The target is a UPF0033 domain-containing protein from Actinomycetes: MSHVVDARGKRCPLPVIMLAKLAANQPPGTRIEVLADDPAAAVDIPAWCRMRGHTFVAAAGDAYTVELKG

The starting binder is a nanobody, numbered sequentially along its chain: QVQLVESGGGMVQPGGSLRLSCAASGFDFDFYAMAWVRRAPGKGPEWVSTITFDGSSTYYADSVKGRFTISRDNAKNTLYLQMNSLKPEDTALYYCARGRSLTRGRSLRELDYWGQGTQVTVSS

Predicted complex (target, then binder):
């Protein structure tokens, strides 16, 4: 199942906070798309993935794809 | 309400040590880089040190490298600065400041909230 966090218009670290809240309720292997237009998200989202053990799958424009560990 | 409250300042002789603390509340502390900034008498603010949201990376101004150690305890929402081998030029009001992201906060423009500061005075 695909999940989307639309955090466009939000400043970091809000996109990551929103991502983390959604991720807490999802099973391992879930893919989440984060839409974020704050340039800091390009650094923050991969950093959060490394800390949590999630996979940073891809970035394209404002869209970031994360896969939850498991 | 974002609050940053510094403590641990005081008067110390050259070569001495102090440990500063910053108690944070009103925000998700473990999602923010945190920094120390100081303002010496008659001077503008100077960035001192930054630690990433998870503590994995630390950064220091050249003037304090090897003498100061930044750390954080995310379970206690507290930021620390251990200051060793203090010099008279370290005399300043030291501020705890919050970064605008998980990892950035190494320039004044990357900091959005500041405490009121704690005074450190190094004199013989």
């Amino acid at each position: 199942m695909s999940h989307v966090v639309d955090a466009r218009g939000k400043r970091c670290p809000l996109p990551v906070i929103m991502l983390a809240k959604l991720a807490a309720n999802q099973p391992p292997g879930t893919r989440i798309e984060v839409l974020a237009d704050d340039p800091a998200a390009a650094v923050d989202i991969p950093a959060w993935c490394r800390m949590r053990g999630h996979t940073f799958v891809a970035a394209a424009g404002d869209a970031y794809t994360v896969e939850l560990k498991g | 309400q974002v609050q940053l409250v510094e403590s641990g300042g005081g008067m110390v002789q050259p070569g001495g040590s102090l440990r500063l603390s910053c108690a944070a509340s009103g925000f998700d502390f473990d999602f923010y880089a945190m920094a120390w900034v100081r303002r010496a008498p008659g001077k503008g603010p100077e960035w001192v040190s930054t630690i990433t949201f998870d503590g994995s990376s630390t950064y220091y101004a050249d003037s304090v490298k090897g003498r100061f150690t930044i750390s954080r305890d995310n379970a206690k929402n507290t930021l620390y600065l251990q200051m060793n081998s203090l010099k008279p030029e370290d005399t300043a009001l030291y501020y705890c400041a919050r970064g605008r992201s998980l990892t950035r906060g190494r320039s004044l423009r990357e900091l959005d909230y500041w405490g009121q500061g704690t005074q450190v005075t190094v004199s013989s």

All structures and outcomes described here are predictions of a model, and none comes from an experiment.

Trial 1 makes three mutations in the binder: p.Tyr32Leu in CDR1, p.Asp54Leu in CDR2 and p.Arg100Leu in CDR3. Tyr32 rests on target Pro13, Asp54 lies against target Met51, and Arg100 grazes target Cys12 and Pro13. Predicted binding is far weaker than for the parent, the best design so far, and the mutations are discarded. The model finds no reliable placement for the variant. Losing the aromatic ring against proline may contribute, but the three effects cannot be separated.

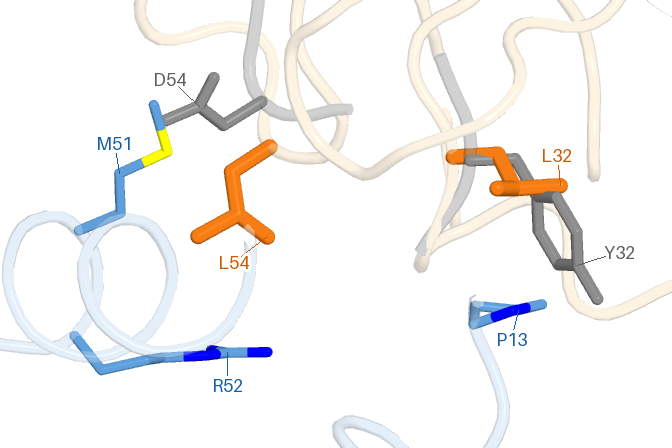
Binder mutations p.Asp54Leu and p.Tyr32Leu, with old side chains in gray, new ones in orange, and target Pro13, Met51 and Arg52 in blue. Only one of the repeated predictions is pictured each time, with dashes for its possible hydrogen bonds; some don't hold up in repeat predictions, and the text doesn't count them.

Trial 2 alters CDR3 with p.Arg100Tyr, p.Ser101Gly and p.Thr103Pro. In the parent, Arg100 and Ser101 only skim the target, whereas Thr103 contacts target Val43 and hydrogen-bonds to target Asp44. The calculation strongly disfavors the combination and yields no dependable complex. Proline has neither a hydroxyl nor a backbone NH, and it restricts loop shape, making it a plausible but unproven cause.

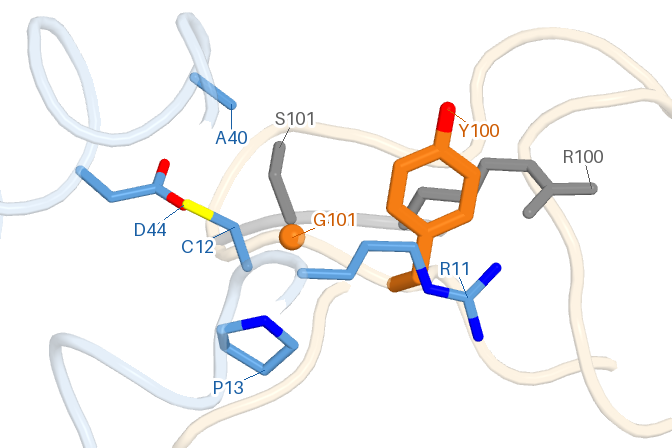
Binder mutations p.Arg100Tyr and p.Ser101Gly, with target Arg11, Cys12, Pro13, Ala40 and Asp44.

Trial 3 tests p.Ser101Asn alone, replacing a serine that lightly touches target Cys12, Ala40 and Asp44. Predicted affinity decreases. Asn101 presses against target Asp44 and hydrogen-bonds to it, and binder Asp28 settles onto target Ile17. However, binder Thr103 loses its hold on target Val43 and Asp44. The new hydrogen bond appears to come at the expense of a neighbor's interactions.

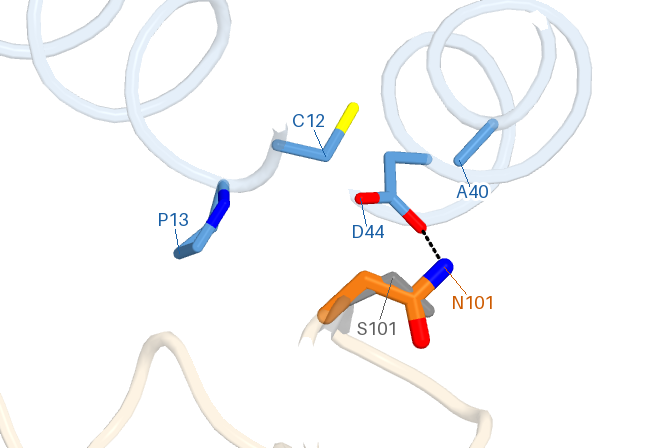
Binder mutation p.Ser101Asn, with target Cys12, Pro13, Ala40 and Asp44.

Trial 4 combines p.Phe31Ile, p.Arg100Phe and p.Leu102Tyr. Arg100 is peripheral, but Phe31 in CDR1 covers target Pro13, Val16, Ile17 and Ala20. Leu102 in CDR3 nestles among target Pro13, Val16, Asp44 and Trp48, and its backbone hydrogen-bonds to that aspartate. By the model, the variant is much less likely to bind, and its position is uncertain. Reshaping two residues that share a largely nonpolar patch probably spoils the fit, although no single mutation can be blamed.

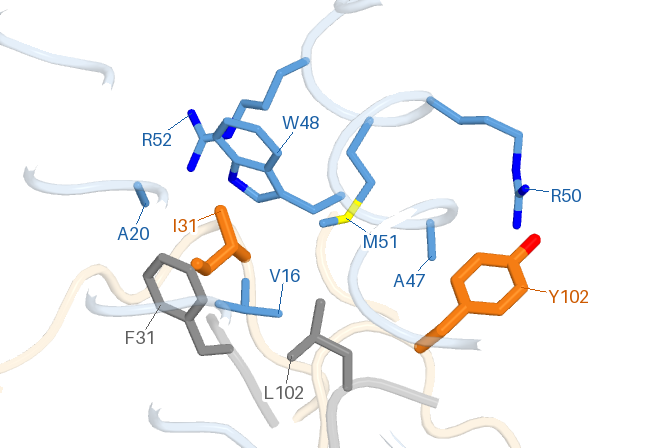
Binder mutations p.Leu102Tyr and p.Phe31Ile, with target residues including Val16, Ala20, Trp48 and Met51.

Trial 5 introduces p.Asp28Tyr, p.Ser101Arg and p.Thr103Ile. Asp28 in CDR1 just reaches target Ile17, Ser101 makes only glancing contacts, and Thr103 engages target Val43 and Asp44. Predicted binding is weaker. Tyr28 now lies on target Ile17, and Arg101 meets target Ala40 and forms a salt bridge with Asp44. Yet Ile103 retains only faint contact, binder Phe31 leaves target Pro13, and binder Leu102 loses its backbone hydrogen bond. The gains seem too small to repay the disruption of existing contacts.

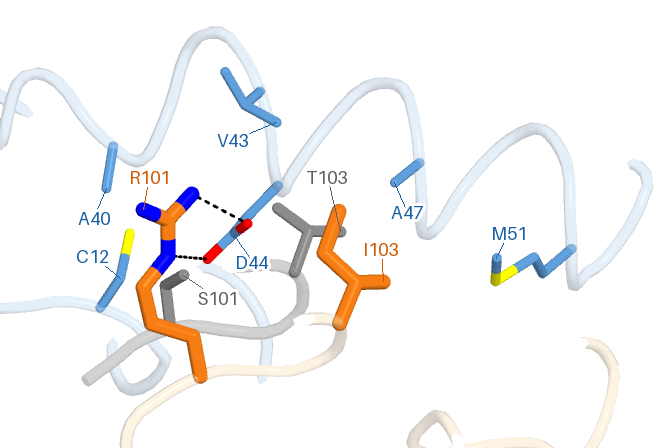
Binder mutations p.Ser101Arg and p.Thr103Ile, with target residues including Ala40, Val43 and Asp44.

Trial 6, p.Phe53Tyr, adds a hydroxyl to a CDR2 ring that sits against Ala47 and Met51 on a target helix. Predicted affinity decreases sharply, and the model cannot settle on a binding orientation. A likely explanation is that the hydroxyl must shed its water or find extra room on a nonpolar surface that offers little in return.

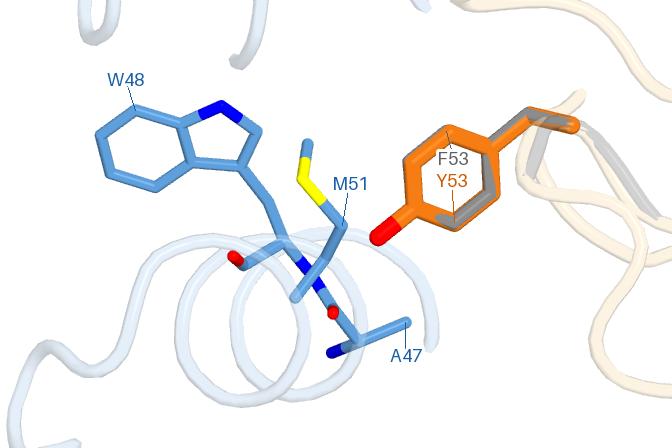
Binder mutation p.Phe53Tyr, overlaid on the parent's pose, with target Ala47, Trp48 and Met51.

Trial 7 makes p.Phe31Arg, exchanging the ring that spans target Pro13, Val16, Ile17 and Ala20. The mutation is heavily disfavored by the calculation. No trustworthy complex emerges, so the reason must be inferred: these hydrocarbon side chains cannot compensate a buried charge, and a long, flexible arginine would reproduce the ring's shape poorly.

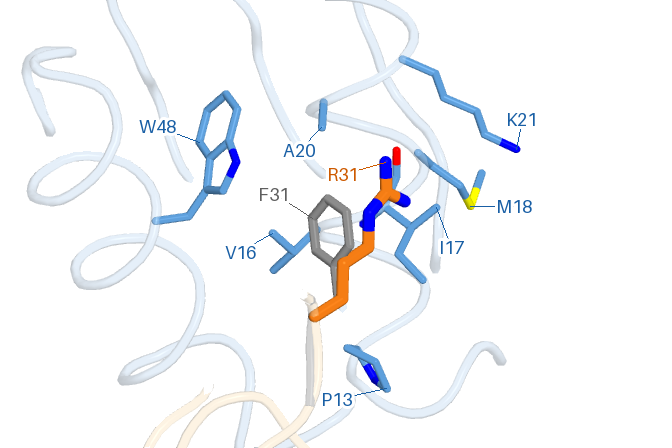
Binder mutation p.Phe31Arg, overlaid on the parent's pose, with target residues including Pro13, Val16, Ile17 and Ala20.

In trial 8, p.Asp54Val puts a nonpolar side chain where the binder's aspartate leans on target Met51. The model rates this variant less likely to bind. Val54 keeps the methionine contact, but binder Thr103 loses both its packing with target Val43 and its hydrogen bond to Asp44. A substitution that looks suitable locally may thus shift the binder enough to disturb another loop.

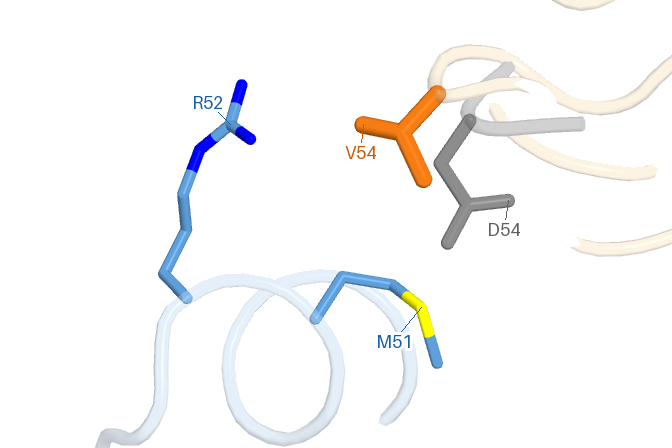
Binder mutation p.Asp54Val, with target Met51 and Arg52.

Trial 9, p.Phe31Trp, enlarges the aromatic group facing target Pro13, Val16, Ile17 and Ala20. Predicted binding is much weaker, with no well-defined docking arrangement. Since tryptophan remains aromatic and largely nonpolar, the result suggests that this site selects for size and shape as well as chemical class.

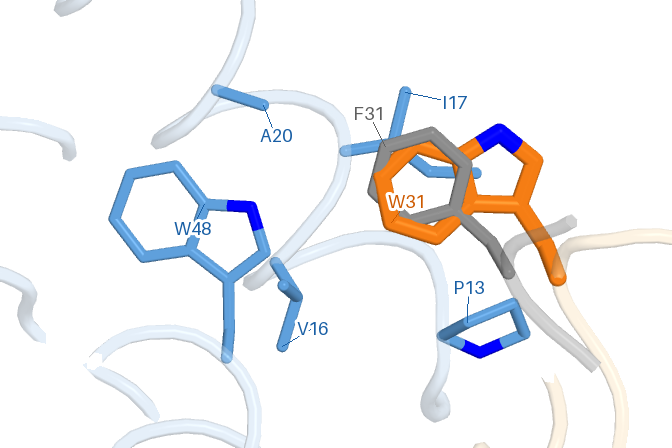
Binder mutation p.Phe31Trp, with target Pro13, Val16, Ile17, Ala20 and Trp48.

Trial 10 joins p.Phe53Trp, p.Asp54Leu and p.Ser101Arg. The parent's Phe53 and Asp54 share target Met51, Phe53 also touches target Ala47, and Ser101 brushes target Cys12, Ala40 and Asp44. There is a large decrease in predicted affinity, and the binder cannot be placed reliably. Crowding by the larger ring would agree with the tyrosine result at position 53, but either accompanying mutation could also contribute.

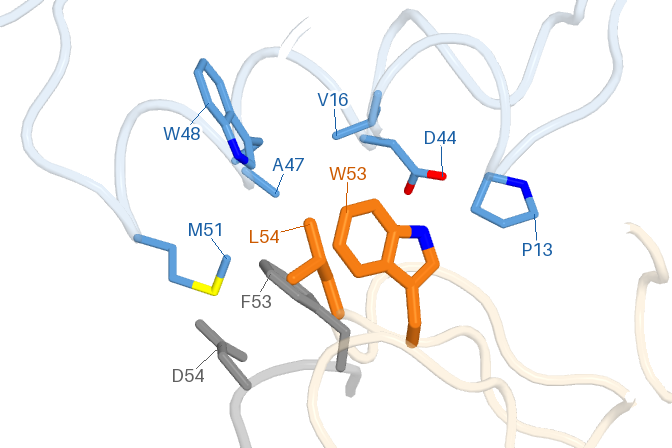
Binder mutations p.Phe53Trp and p.Asp54Leu, with target residues including Ala47, Trp48 and Met51.

Trial 11 applies p.Ser101Gly alone, still on the starting design, removing the small side chain near target Cys12, Ala40 and Asp44. The calculation favors it, and the variant becomes the parent. Gly101 only skims target Cys12, Pro13 and Asp44, so new contacts do not explain the gain. Glycine may relieve crowding or allow a backbone conformation that seats binder Leu102 and Thr103 more comfortably. The loss in trial 2 therefore probably depends on the other mutations made there.

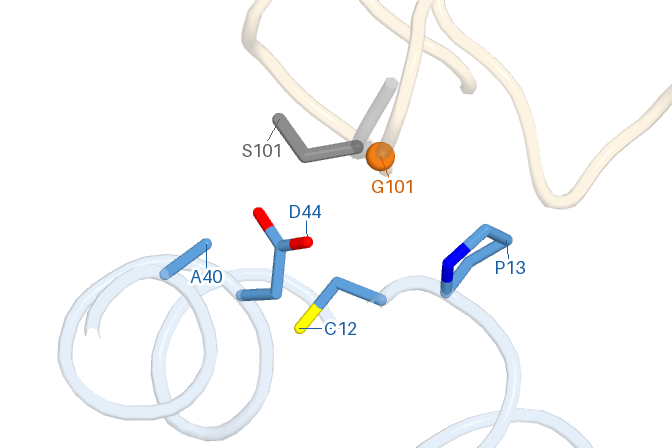
Binder mutation p.Ser101Gly, with target Cys12, Pro13, Ala40 and Asp44.

Trial 12 tests p.Phe31Leu, offering an aliphatic side chain to the ring's partners, target Pro13, Val16, Ile17 and Ala20. Binding becomes far less likely, by the model, and no convincing complex is found. Hydrophobicity alone is apparently insufficient: leucine lacks the broad, flat face with which phenylalanine can span this patch.

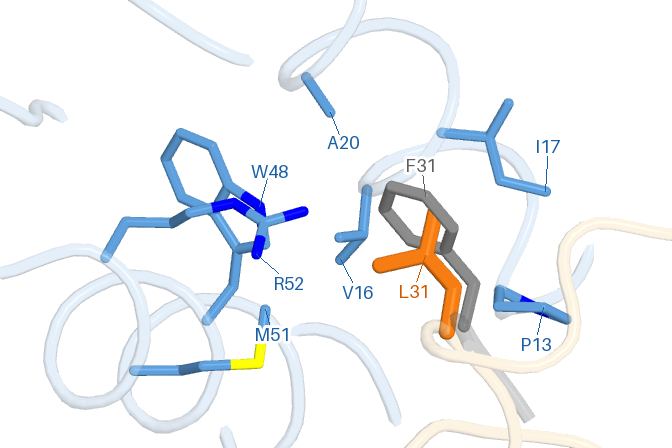
Binder mutation p.Phe31Leu, with target residues including Pro13, Val16, Ile17 and Ala20.

Trial 13, p.Arg100Ser, removes a positive charge that in the current parent lies close to target Arg11. Predicted affinity is essentially unchanged, and the mutation is not kept. Ser100 grazes target Cys12, while binder Arg104 gains a salt bridge to target Asp38 and itself approaches target Arg11. One repulsive pairing replaces another, which may explain the lack of net benefit.

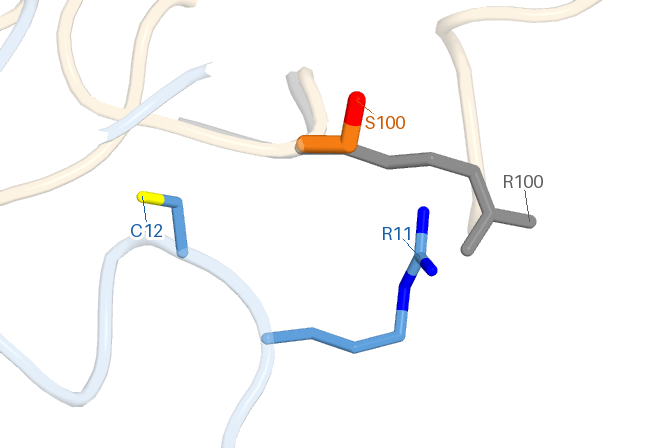
Binder mutation p.Arg100Ser, with target Arg11 and Cys12.

Trial 14 makes p.Thr103His, at the residue that touches target Val43 and hydrogen-bonds to target Asp44. The variant is strongly disfavored by the calculation. His103 lies against target Ala47 instead, and binder Leu102 loses its backbone hydrogen bond to target Asp44. Threonine's compact pairing of methyl and hydroxyl seems suited to adjacent nonpolar and acidic partners, whereas the larger ring probably displaces the loop.

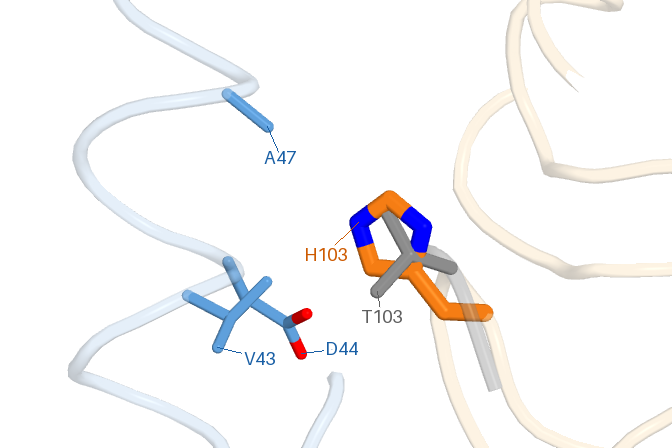
Binder mutation p.Thr103His, with target Val43, Asp44 and Ala47.

In trial 15, p.Asp28Leu replaces the carboxylate that makes marginal contact with target Ile17. Predicted affinity increases, and Leu28 joins Gly101 in the parent. The leucine packs against target Ile17, and binder Arg104 forms a salt bridge with target Asp38. Leucine plausibly extends the nonpolar contact begun by binder Phe31, without the cost of desolvating a charge. Tyrosine reaches the same isoleucine in trial 5, where other mutations may mask any benefit.

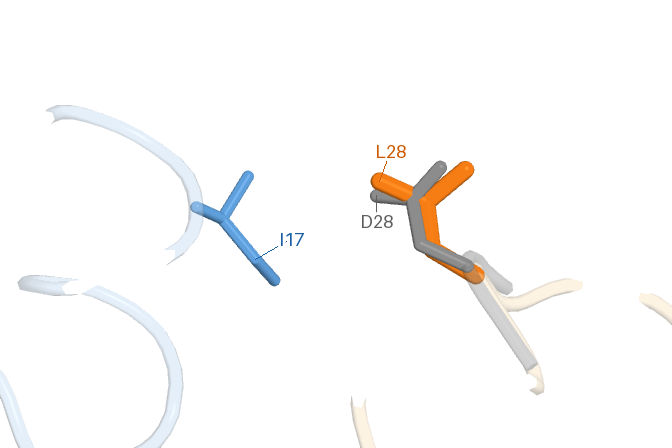
Binder mutation p.Asp28Leu, with target Ile17.

Trial 16 introduces p.Ser57Arg at a CDR2 position with no persistent target contact. Predicted binding is about as strong as before, so the parent stands. The arginine also finds no lasting partner and presumably stays in solvent, where its charge matters little.

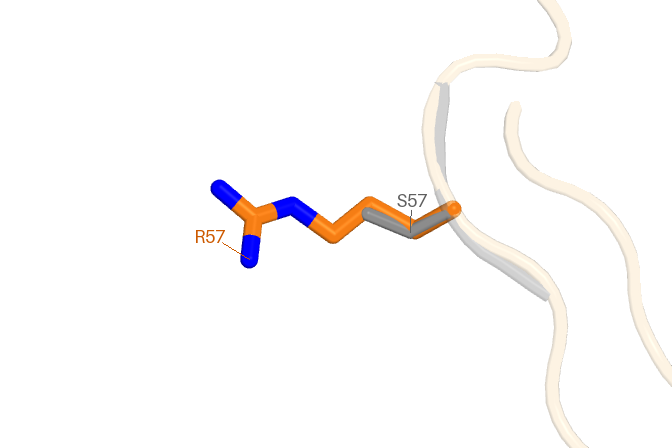
Binder mutation p.Ser57Arg, with no target residue near enough to draw.

Trial 17, p.Glu110Asp, shortens an acidic CDR3 side chain that does not steadily engage the target. The calculation shows no real preference, and glutamate is retained. Asp110 likewise makes no stable contact, consistent with a conservative change outside the interface.

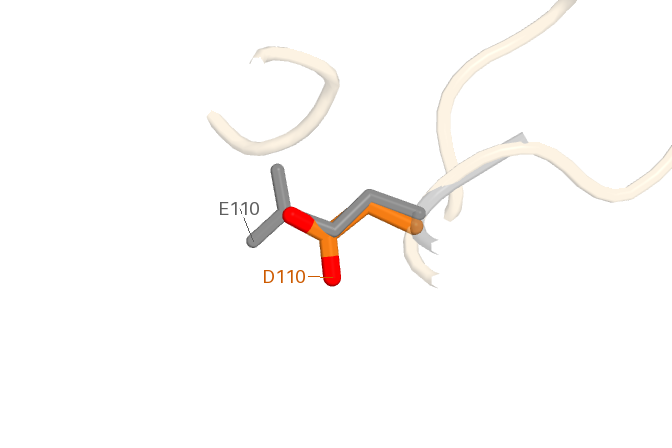
Binder mutation p.Glu110Asp, with no target residue within drawing range.

Trial 18 combines p.Thr52Ile, p.Ser57Arg and p.Arg100Ser. Thr52 and Ser57 in CDR2 have no consistent target partner, while Arg100 sits near the like-charged target Arg11. Predicted binding is stronger, and all three mutations pass into the parent. Ile52 makes no steady contact, Ser100 lightly touches target Cys12 and Pro13, and binder Arg57 and Arg104 approach target Arg50 and Arg11, respectively. These contacts, including the pairings of like charges, do not explain the gain. The mutations at 57 and 100 are each neutral alone in earlier trials, which points to Ile52 or a combined effect, but Ile52 has not been tested separately.

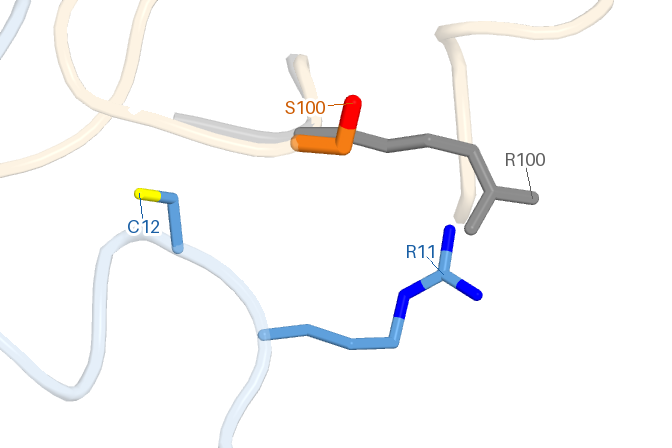
Binder mutation p.Arg100Ser, with target Arg11 and Cys12.

Trial 19 makes p.Arg104Lys in CDR3. The parent's arginine forms a salt bridge with target Asp38, rests on target Ala40 and lies near target Arg11. By the model, the variant is less likely to bind, and it is set aside. Lys104 keeps the alanine contact but loses the salt bridge. The like-charge pairings at binder positions 104 and 57 also disappear, evidently without making up the loss. Arginine's longer reach and forked guanidinium group probably engage the carboxylate in a way that lysine cannot here.

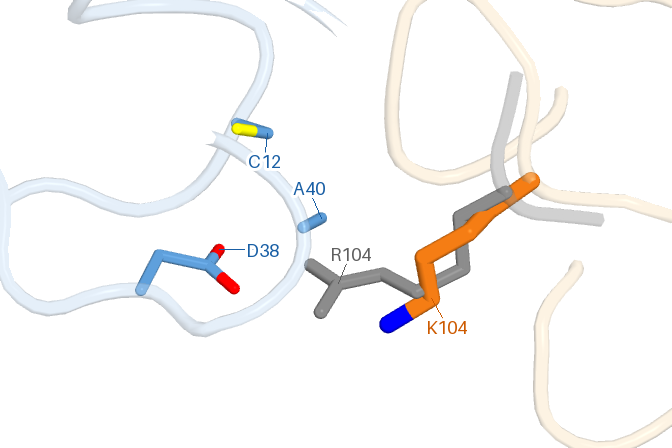
Binder mutation p.Arg104Lys, with target Cys12, Asp38 and Ala40.

The best design overall comes from trial 18 and carries p.Asp28Leu, p.Thr52Ile, p.Ser57Arg, p.Arg100Ser and p.Ser101Gly. Its predicted binding is far stronger than that of the starting nanobody, and its interface is modelled with confidence.

Its sequence is: QVQLVESGGGMVQPGGSLRLSCAASGFLFDFYAMAWVRRAPGKGPEWVSTIIFDGSRTYYADSVKGRFTISRDNAKNTLYLQMNSLKPEDTALYYCARGSGLTRGRSLRELDYWGQGTQVTVSS

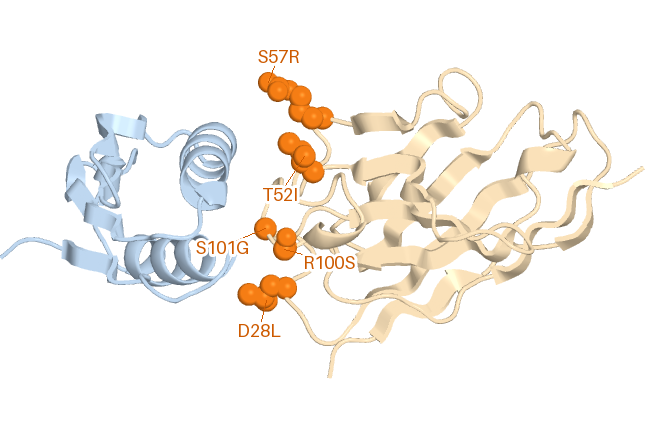
The whole final complex, with the target in pale blue, the binder in pale orange, and side chains that differ from the start as orange spheres.

Against this target, the predictions favor closely fitted nonpolar side chains. Binder Phe31 and Leu102 together cover target Pro13, Val16, Ile17, Ala20 and Trp48, flanked by binder Tyr32 on the proline and Leu28 on the isoleucine. Binder Phe53, supported by Asp54, covers the target's Ala47 and Met51. Phenylalanine is preferred over every alternative tried at 31 and 53, and leucine over aspartate at 28. The case for Tyr32 and Leu102 rests mainly on their contacts, since neither is mutated alone.

The favored polar contacts address two acidic target residues. Target Asp44 takes hydrogen bonds from the backbone of binder Leu102 and from both the backbone and side chain of binder Thr103, with glycine preferred beside them at 101. Target Asp38 pairs with arginine at binder position 104. Ile52, Arg57 and Ser100 in the binder are supported only as a group.

The predictions argue against adding charge, polarity or bulk at the two phenylalanines, and against leucine at 31, valine at 54, larger residues at 101 or 103, and lysine at 104. They also disfavor new contacts that come at the cost of the existing hydrogen bonds to target Asp44.